Side-chain substitutions in a minibinder against a nitrite reductase small subunit

The target was the small subunit of NAD(P)H nitrite reductase from Streptomycetaceae.

Target sequence: MTAPTAPARTLVEIHDGTTWVPVVAYEELTPGRGVPVLLGTEQIALYRDTAGRLYALDHRDPFSGAYVMARGLLGSRAGVPVVASPMYKQAFDLRTGECLDEEGGPEGTSARLRVWPVRTGPGPGPGPA

Starting minibinder, 63 residues: EIKESELEKIKASLPNEIGVYFIGDYFVNVALKVENGRRSLVARIYRESDGVVVSPEEEIPKN

Predicted complex (target, then binder):
Amino acid sequence: MTAPTAPARTLVEIHDGTTWVPVVAYEELTPGRGVPVLLGTEQIALYRDTAGRLYALDHRDPFSGAYVMARGLLGSRAGVPVVASPMYKQAFDLRTGECLDEEGGPEGTSARLRVWPVRTGPGPGPGPA
Amino acid sequence: EIKESELEKIKASLPNEIGVYFIGDYFVNVALKVENGRRSLVARIYRESDGVVVSPEEEIPKN
């Protein structure tokens, strides 16, 4: 039995294009890491950086075609928060999804990852107390 | 080449924590699936060499 934690948990929500969807408690995300989330037909990499900021980008690496971006290496380049693909190491701006290492993707396609709105939503927080 | 015993070992001992795992010649997505207000953990297993899915969605039992 794990030790009890505070029952007031902040939920992380991702906007699926129509509504905000609660997906996970914020405390369940490991700082400096990402996790894969499936919303309908969409596969999303949800990250919590070491400062506690949340980002959500496409899970599919556009250069390899592999669904691996949640395993990418979080970091920064000159103050820009980035994630690097574990496959070919291209870095993507966590805020915009732009690839910092290539201007375009394979065969003239975009190398930009879609950015998904993410927030901490109204969960069972410390309500009236 | 046949990786059936390795794949079966992976399926028999799937990680139960959300993440992407590199195990042998595979990477395993243990993903949080959110559908119709329901949340479940599902595994999808991809061959590392070409990214092809070799085990479609497997629901992971809750602990």
């Amino acid at each position: 039995m794990t030790a009890p934690t505070a029952p007031a948990r902040t939920l992380v929500e991702i906007h699926d294009g129509t509504t905000w969807v609660p997906v996970v408690a914020y405390e369940e995300l490991t700082p400096g890491r990402g996790v894969p989330v499936l919303l309908g037909t969409e596969q999303i990499a949800l990250y919590r950086d070491t400062a506690g900021r949340l980002y959500a980008l496409d899970h599919r690496d556009p250069f390899s075609g592999a669904y691996v971006m949640a395993r990418g290496l979080l970091g920064s380049r000159a103050g820009v928060p980035v994630v690097a693909s574990p496959m070919y190491k291209q870095a993507f701006d966590l805020r915009t999804g732009e690839c910092l290492d290539e201007e375009g993707g394979p065969e003239g396609t975009s190398a930009r990852l879609r950015v998904w709105p993410v927030r901490t939503g109204p969960g069972p927080g410390p309500g009236p107390a | 080449e046949i990786k059936e015993s390795e794949l079966e070992k992976i399926k028999a001992s799937l990680p139960n924590e959300i993440g992407v795992y590199f195990i042998g010649d595979y990477f395993v997505n243990v993903a949080l699936k959110v559908e119709n207000g329901r949340r479940s953990l599902v595994a999808r297993i991809y061959r590392e060499s070409d990214g092809v899915v070799v085990s479609p969605e497997e629901e992971i039992p809750k602990n």

The site on the target was largely hydrophobic. It included strand residues Val21 to Val24 and Val35 to Leu39, loop residues His59, Ala66, Tyr67, Val68 and Met87, and helical Ala70 and Arg71. All structures and outcomes here came from computational prediction and assessment of the interface, not from measurement. Each variant carried one substitution in the current lead, the best binder up to that point, and was compared with it.

1. Asn29, on the binder's second strand, was changed to Phe. The asparagine had hydrogen-bonded to target His59 and the backbone of target Tyr67. Modelling said the substitution greatly weakened the interface. No reliable bound arrangement emerged, plausibly because a bulky ring could not replace the amide's hydrogen bonds.

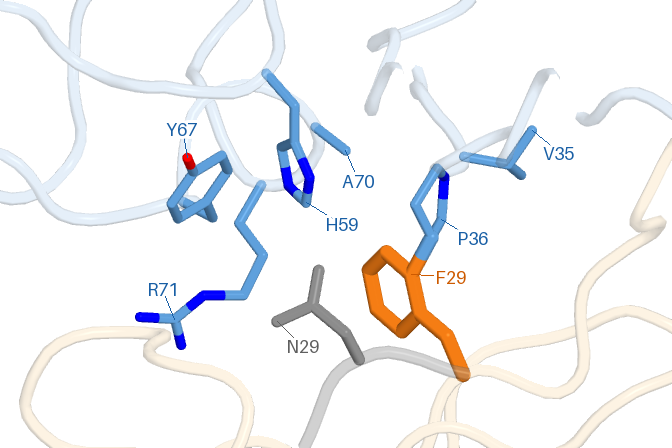
Asn29 to Phe, with the old side chain gray, the new one orange, and target residues including His59, Tyr67 and Arg71 blue. Dashes in these pictures mark polar contacts in a single prediction; only those that persist from model to model count as bonds in the text.

2. Ala31, which rested against target Pro36 and Leu38 from the same strand, was changed to Gly. Due to this substitution, the predicted interaction was severely undermined. The binder could not be placed with confidence. Glycine removes a methyl group and frees the backbone, so both packing and strand stability may have suffered.

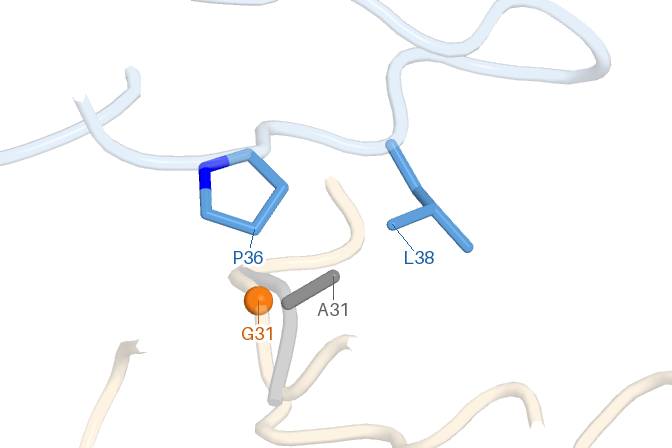
Ala31 to Gly beside target Pro36 and Leu38.

3. Asn29, the partner of target His59 and Tyr67, was changed to Leu. The binding outlook was computed to be strongly negative, and the complex was poorly defined. Leucine is close to asparagine in size but nonpolar, which suggested that the polar amide itself mattered.

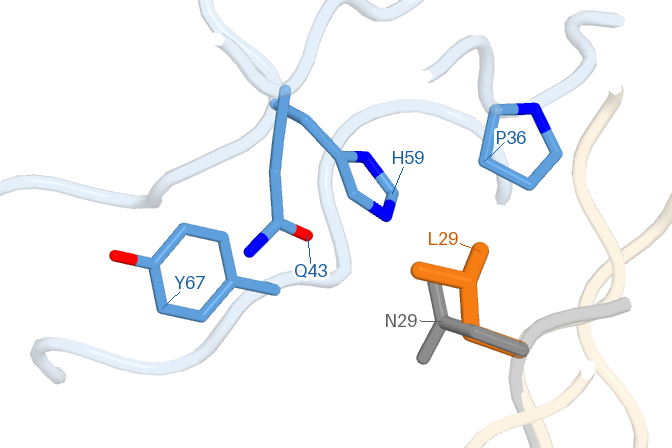
Asn29 to Leu, overlaid on the lead's pose, near target His59 and Tyr67.

4. Val20, on the first strand, was changed to Gln. It had packed against target Pro36 and Arg71 and made a backbone hydrogen bond to the latter. With glutamine engineered in, the target was expected to find the binder a far looser partner. No convincing pose remained, perhaps because a long polar side chain suited this close packing poorly.

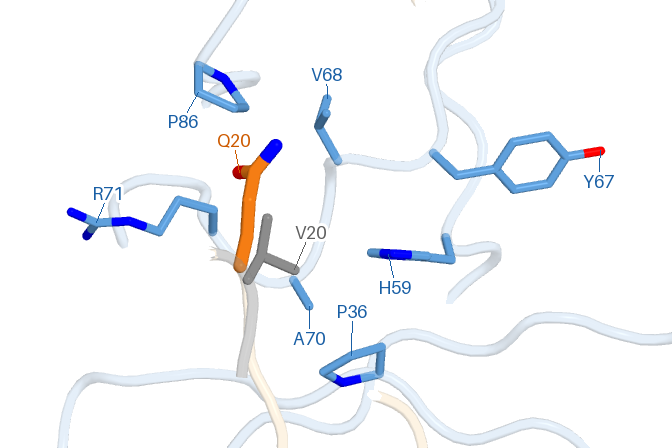
Val20 to Gln, overlaid on the lead's pose, near target Pro36, Val68 and Arg71.

5. Lys33, a second-strand residue lying against target Leu38, was changed to Trp. The model indicated a weaker interface. Tryptophan still touched the same leucine, so the contacts did not explain the loss.

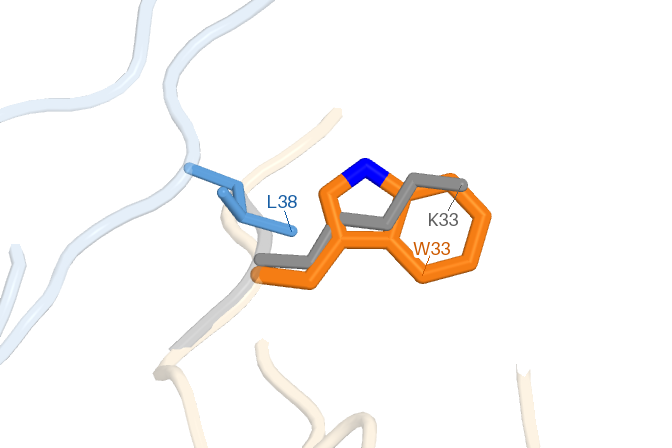
Lys33 to Trp beside target Leu38.

6. Val20, the neighbor of target Pro36 and Arg71, was changed to Asp. As a result, the modelled interaction was badly undermined, with no dependable binding geometry. Although an acid near an arginine can look attractive, the cost of partly burying its charge probably outweighed any attraction.

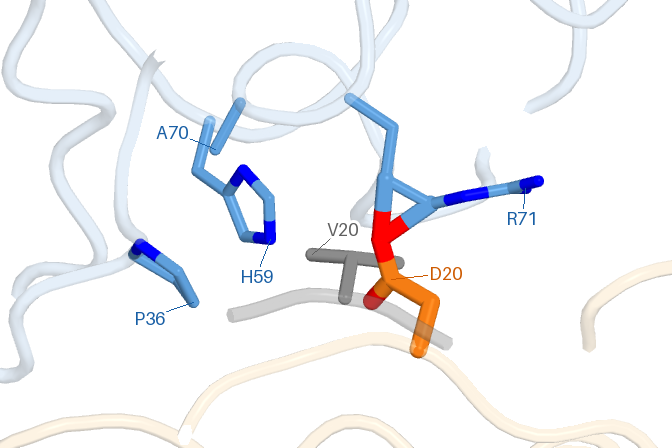
Val20 to Asp near target Pro36, His59, Ala70 and Arg71.

7. Val20 was changed to Ile, adding one carbon to the side chain that met target Pro36 and Arg71. The predicted outlook for binding was very poor, and the binder's placement became uncertain. Since isoleucine is also hydrophobic and beta-branched, the position seemed to have little room beyond valine.

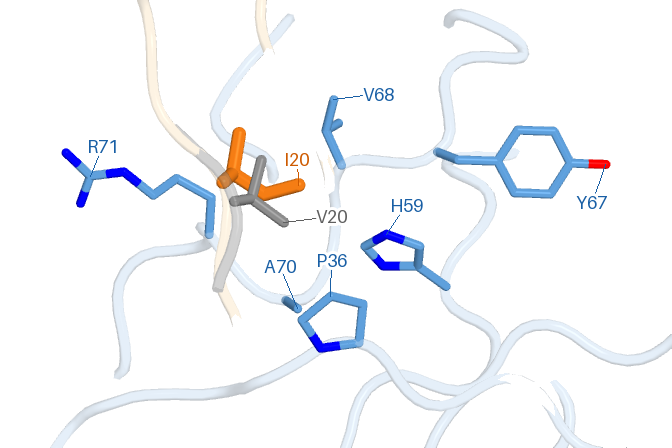
Val20 to Ile, overlaid on the lead's pose, near target Pro36, Val68 and Arg71.

8. Asn29, hydrogen-bonded to target His59 and Tyr67, was changed to Ile. Built this way, the binder was predicted to be a much looser partner, and it found no well-defined position on the target. Isoleucine favors strands, but like phenylalanine and leucine it lacks side-chain hydrogen bonding, the likely common cause.

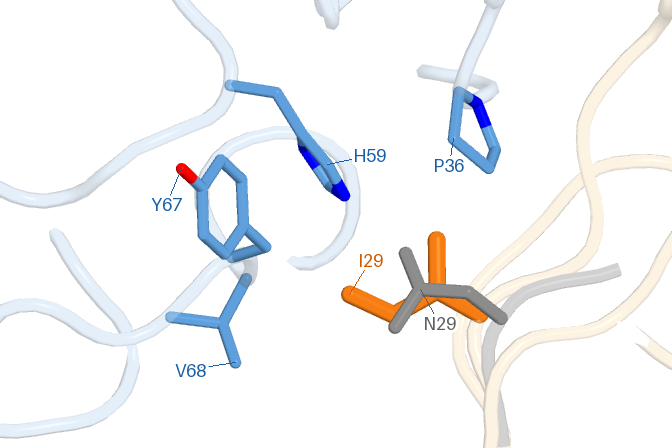
Asn29 to Ile, overlaid on the lead's pose, near target His59, Tyr67 and Val68.

9. Ser49, a loop residue with no persistent target contact, was changed to Phe. According to the model, this strengthened the interface, and the variant became the current lead. Phenylalanine made no lasting contact either, leaving the gain unexplained.

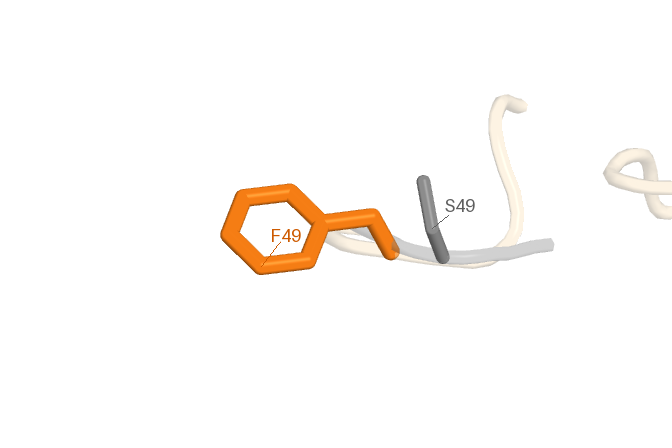
Ser49 to Phe, with no target residue close enough to draw.

10. Ile18, in a loop against target Val35, was changed to Pro. Owing to this substitution, the computed interaction was reinforced, and the current lead now carried Pro18 and Phe49. Proline kept the contact with target Val35, while binder Leu32 gained one with target Val37. The rigid ring may have held the loop in a shape suited to binding.

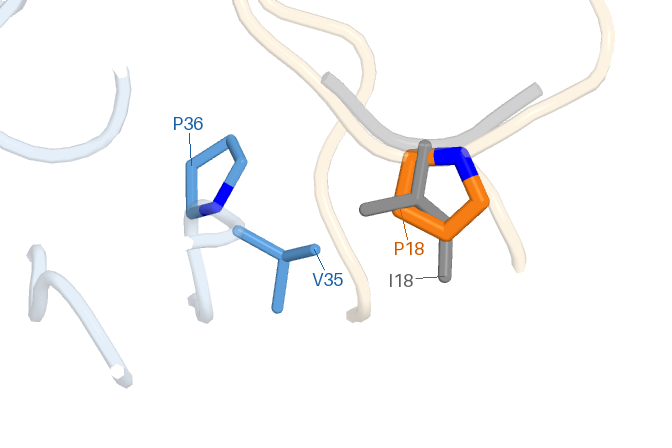
Ile18 to Pro beside target Val35 and Pro36.

11. Leu32, on the second strand, was changed to Pro. Its side chain had packed against target Val24 and Val37, and its backbone had hydrogen-bonded to the backbones of target Pro36 and Leu38. The modelled binding outlook was sharply negative, with no trustworthy complex. Proline has no backbone NH to donate and fits strands poorly, so it probably broke the pairing between binder and target strands.

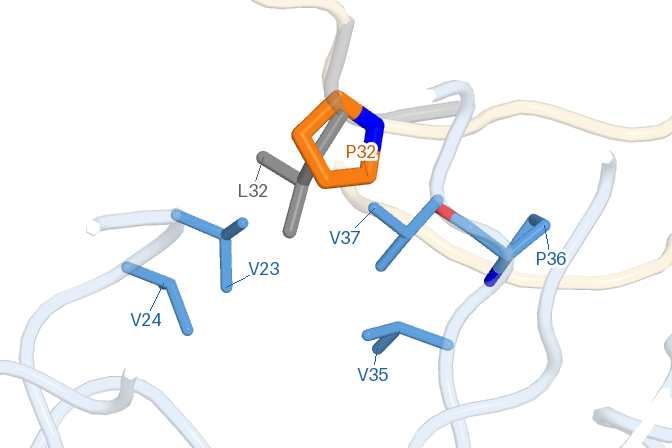
Leu32 to Pro, overlaid on the lead's pose, near target Val24, Pro36 and Val37.

12. Leu32 was changed to Gly, removing the side chain that met target Val24 and Val37. The target was predicted to find this binder a far looser partner, and the bound arrangement was unresolved. Glycine can still form backbone hydrogen bonds, so lost hydrophobic packing or added flexibility was the likelier cause.

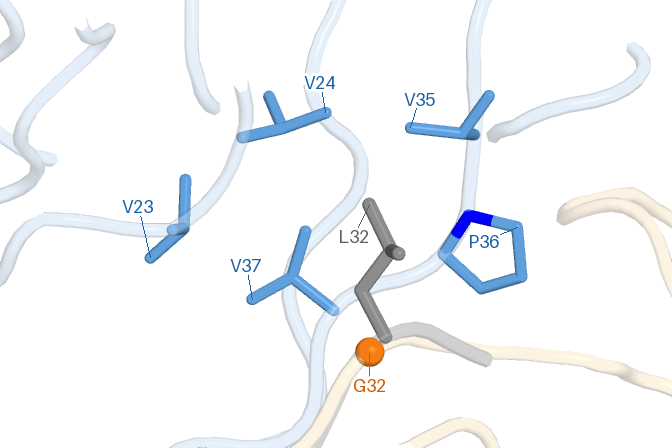
Leu32 to Gly, overlaid on the lead's pose, near target Val23, Val24 and Val37.

13. Pro18, the loop contact with target Val35, was changed to Asn. Modelling pointed to a weakened interface. Asparagine retained that contact and added a hydrogen bond to the backbone of target Pro36, but binder Val20 lost target Val68 and binder Leu32 lost target Val37. The new bond apparently did not repay the lost packing and rigidity.

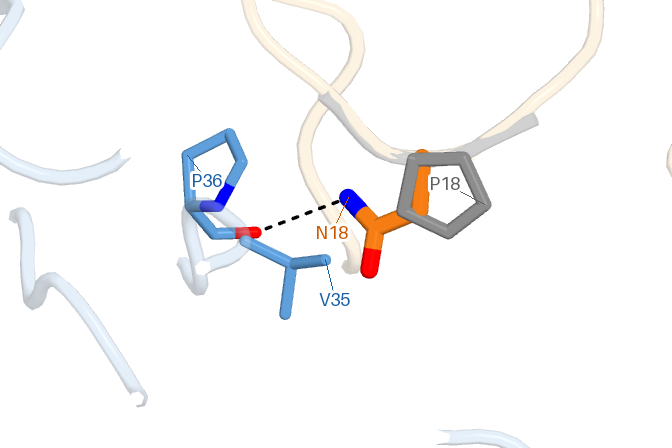
Pro18 to Asn beside target Val35 and Pro36.

14. Glu58, in a loop with no sustained target contact, was changed to Ile. With this substitution the predicted interaction was reinforced, and Ile58 joined Pro18 and Phe49 in the current lead. Isoleucine did not engage the target steadily either. Elsewhere, binder Phe22 traded target Pro86 for Met87, binder Phe27 lost that methionine, and binder Val20 lost target Pro36. These shifts did not clearly explain the benefit, which was presumably indirect.

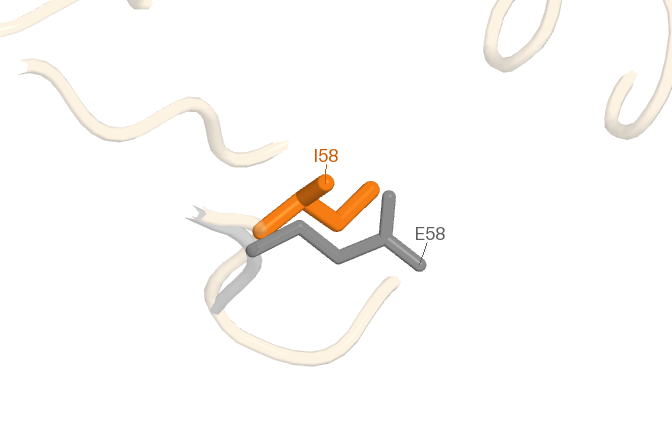
Glu58 to Ile, with no target residue near enough to show.

15. Ala31, now touching target Pro36 from the second strand, was changed to Leu. The computed outlook for binding was negative. Leucine reached target Leu38 as well as Pro36. Binder Phe27 gained target Met87, binder Arg44 gained target Leu38, and binder Tyr46 hydrogen-bonded to target Gln43. However, binder Phe22 lost target Met87 and binder Leu32 lost target Val37. The extra bulk may have shifted the fit, and together with the glycine result this suggested that alanine's size suited the space.

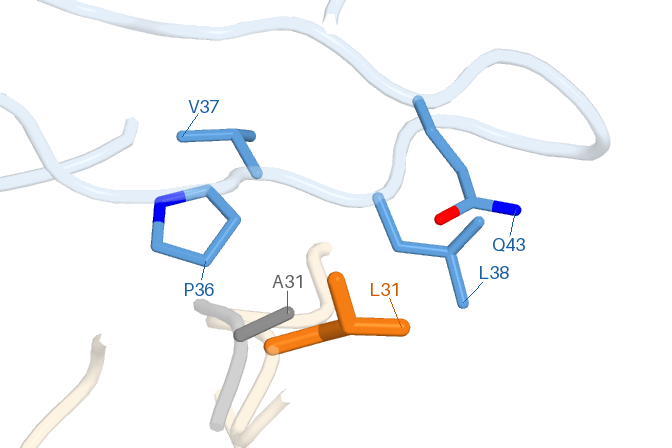
Ala31 to Leu near target Pro36, Val37, Leu38 and Gln43.

16. Phe27, a second-strand residue against target Ala66 and Val68, was changed to Ile. With isoleucine in place, the binder was expected to be an essentially unchanged partner, and the current lead kept Phe27. Isoleucine touched target Val68 alone, while binder Arg44 picked up target Leu38. Hydrophobic contact seemed sufficient here without an aromatic ring.

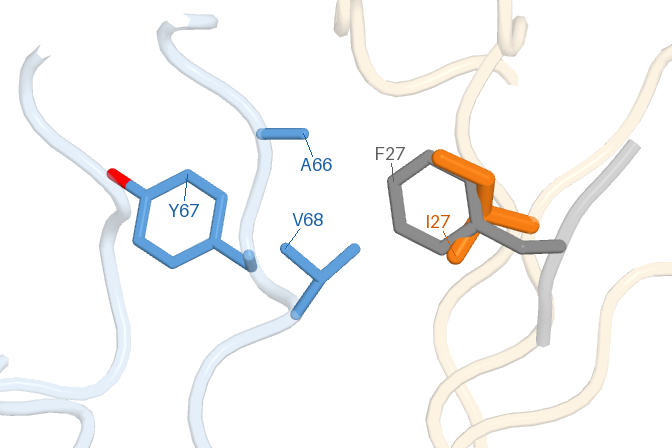
Phe27 to Ile near target Ala66, Tyr67 and Val68.

17. Ser40, on the third strand and without a stable target contact, was changed to Thr. The model said this left the interface about as strong as before, and it was not carried forward. Threonine likewise formed no regular contact, consistent with a conservative change outside the interface.

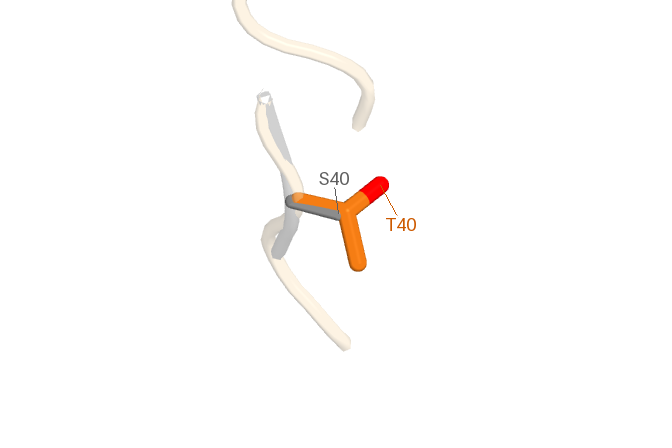
Ser40 to Thr, with no target residue close enough to draw.

18. Tyr46, which lay against target Tyr67 from the third strand, was changed to Ile. Because of this substitution, the modelled interaction was undermined. Isoleucine still met target Tyr67. Binder Phe22 moved from target Met87 to Pro86, binder Phe27 gained that methionine, and binder Arg44 hydrogen-bonded to target Gln43. A smaller aliphatic group may have covered the target's ring less well than tyrosine did.

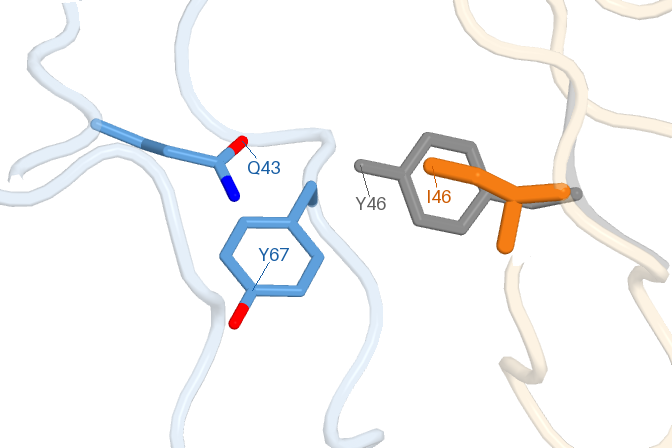
Tyr46 to Ile near target Gln43 and Tyr67.

The best design overall was variant 14, which combined Ile18 to Pro, Ser49 to Phe and Glu58 to Ile. It was predicted to bind far better than the starting design, and its interface was modelled with confidence.

Final sequence: EIKESELEKIKASLPNEPGVYFIGDYFVNVALKVENGRRSLVARIYREFDGVVVSPEIEIPKN

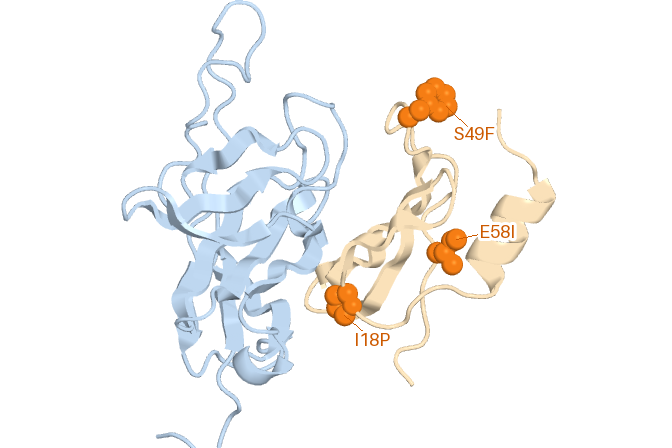
The final complex, with the target pale blue, the binder pale orange and the side chains that differ from the start as orange spheres.

Against this target, the predictions favored a binder strand paired with the target's backbone at Pro36 and Leu38, through binder Leu32 and Val34. Their hydrophobic side chains covered the neighboring target valines and Leu39. The predictions also favored a polar Asn29 facing target His59 and Tyr67, a compact Val20 against target Val68 and Arg71, and a small Ala31 over target Pro36. Around these, they preferred a rigid Pro18 beside target Val35, an aromatic Tyr46 against target Tyr67, and lysine over tryptophan at binder position 33. Binder position 27 accepted either phenylalanine or isoleucine, while Phe49 and Ile58 in the binder's loops helped without steady target contact.

The binder substitutions to avoid, by these predictions, were nonpolar residues at 29, larger or charged ones at 20, glycine at 31 or 32, proline at 32 and, less severely, extra bulk at 31.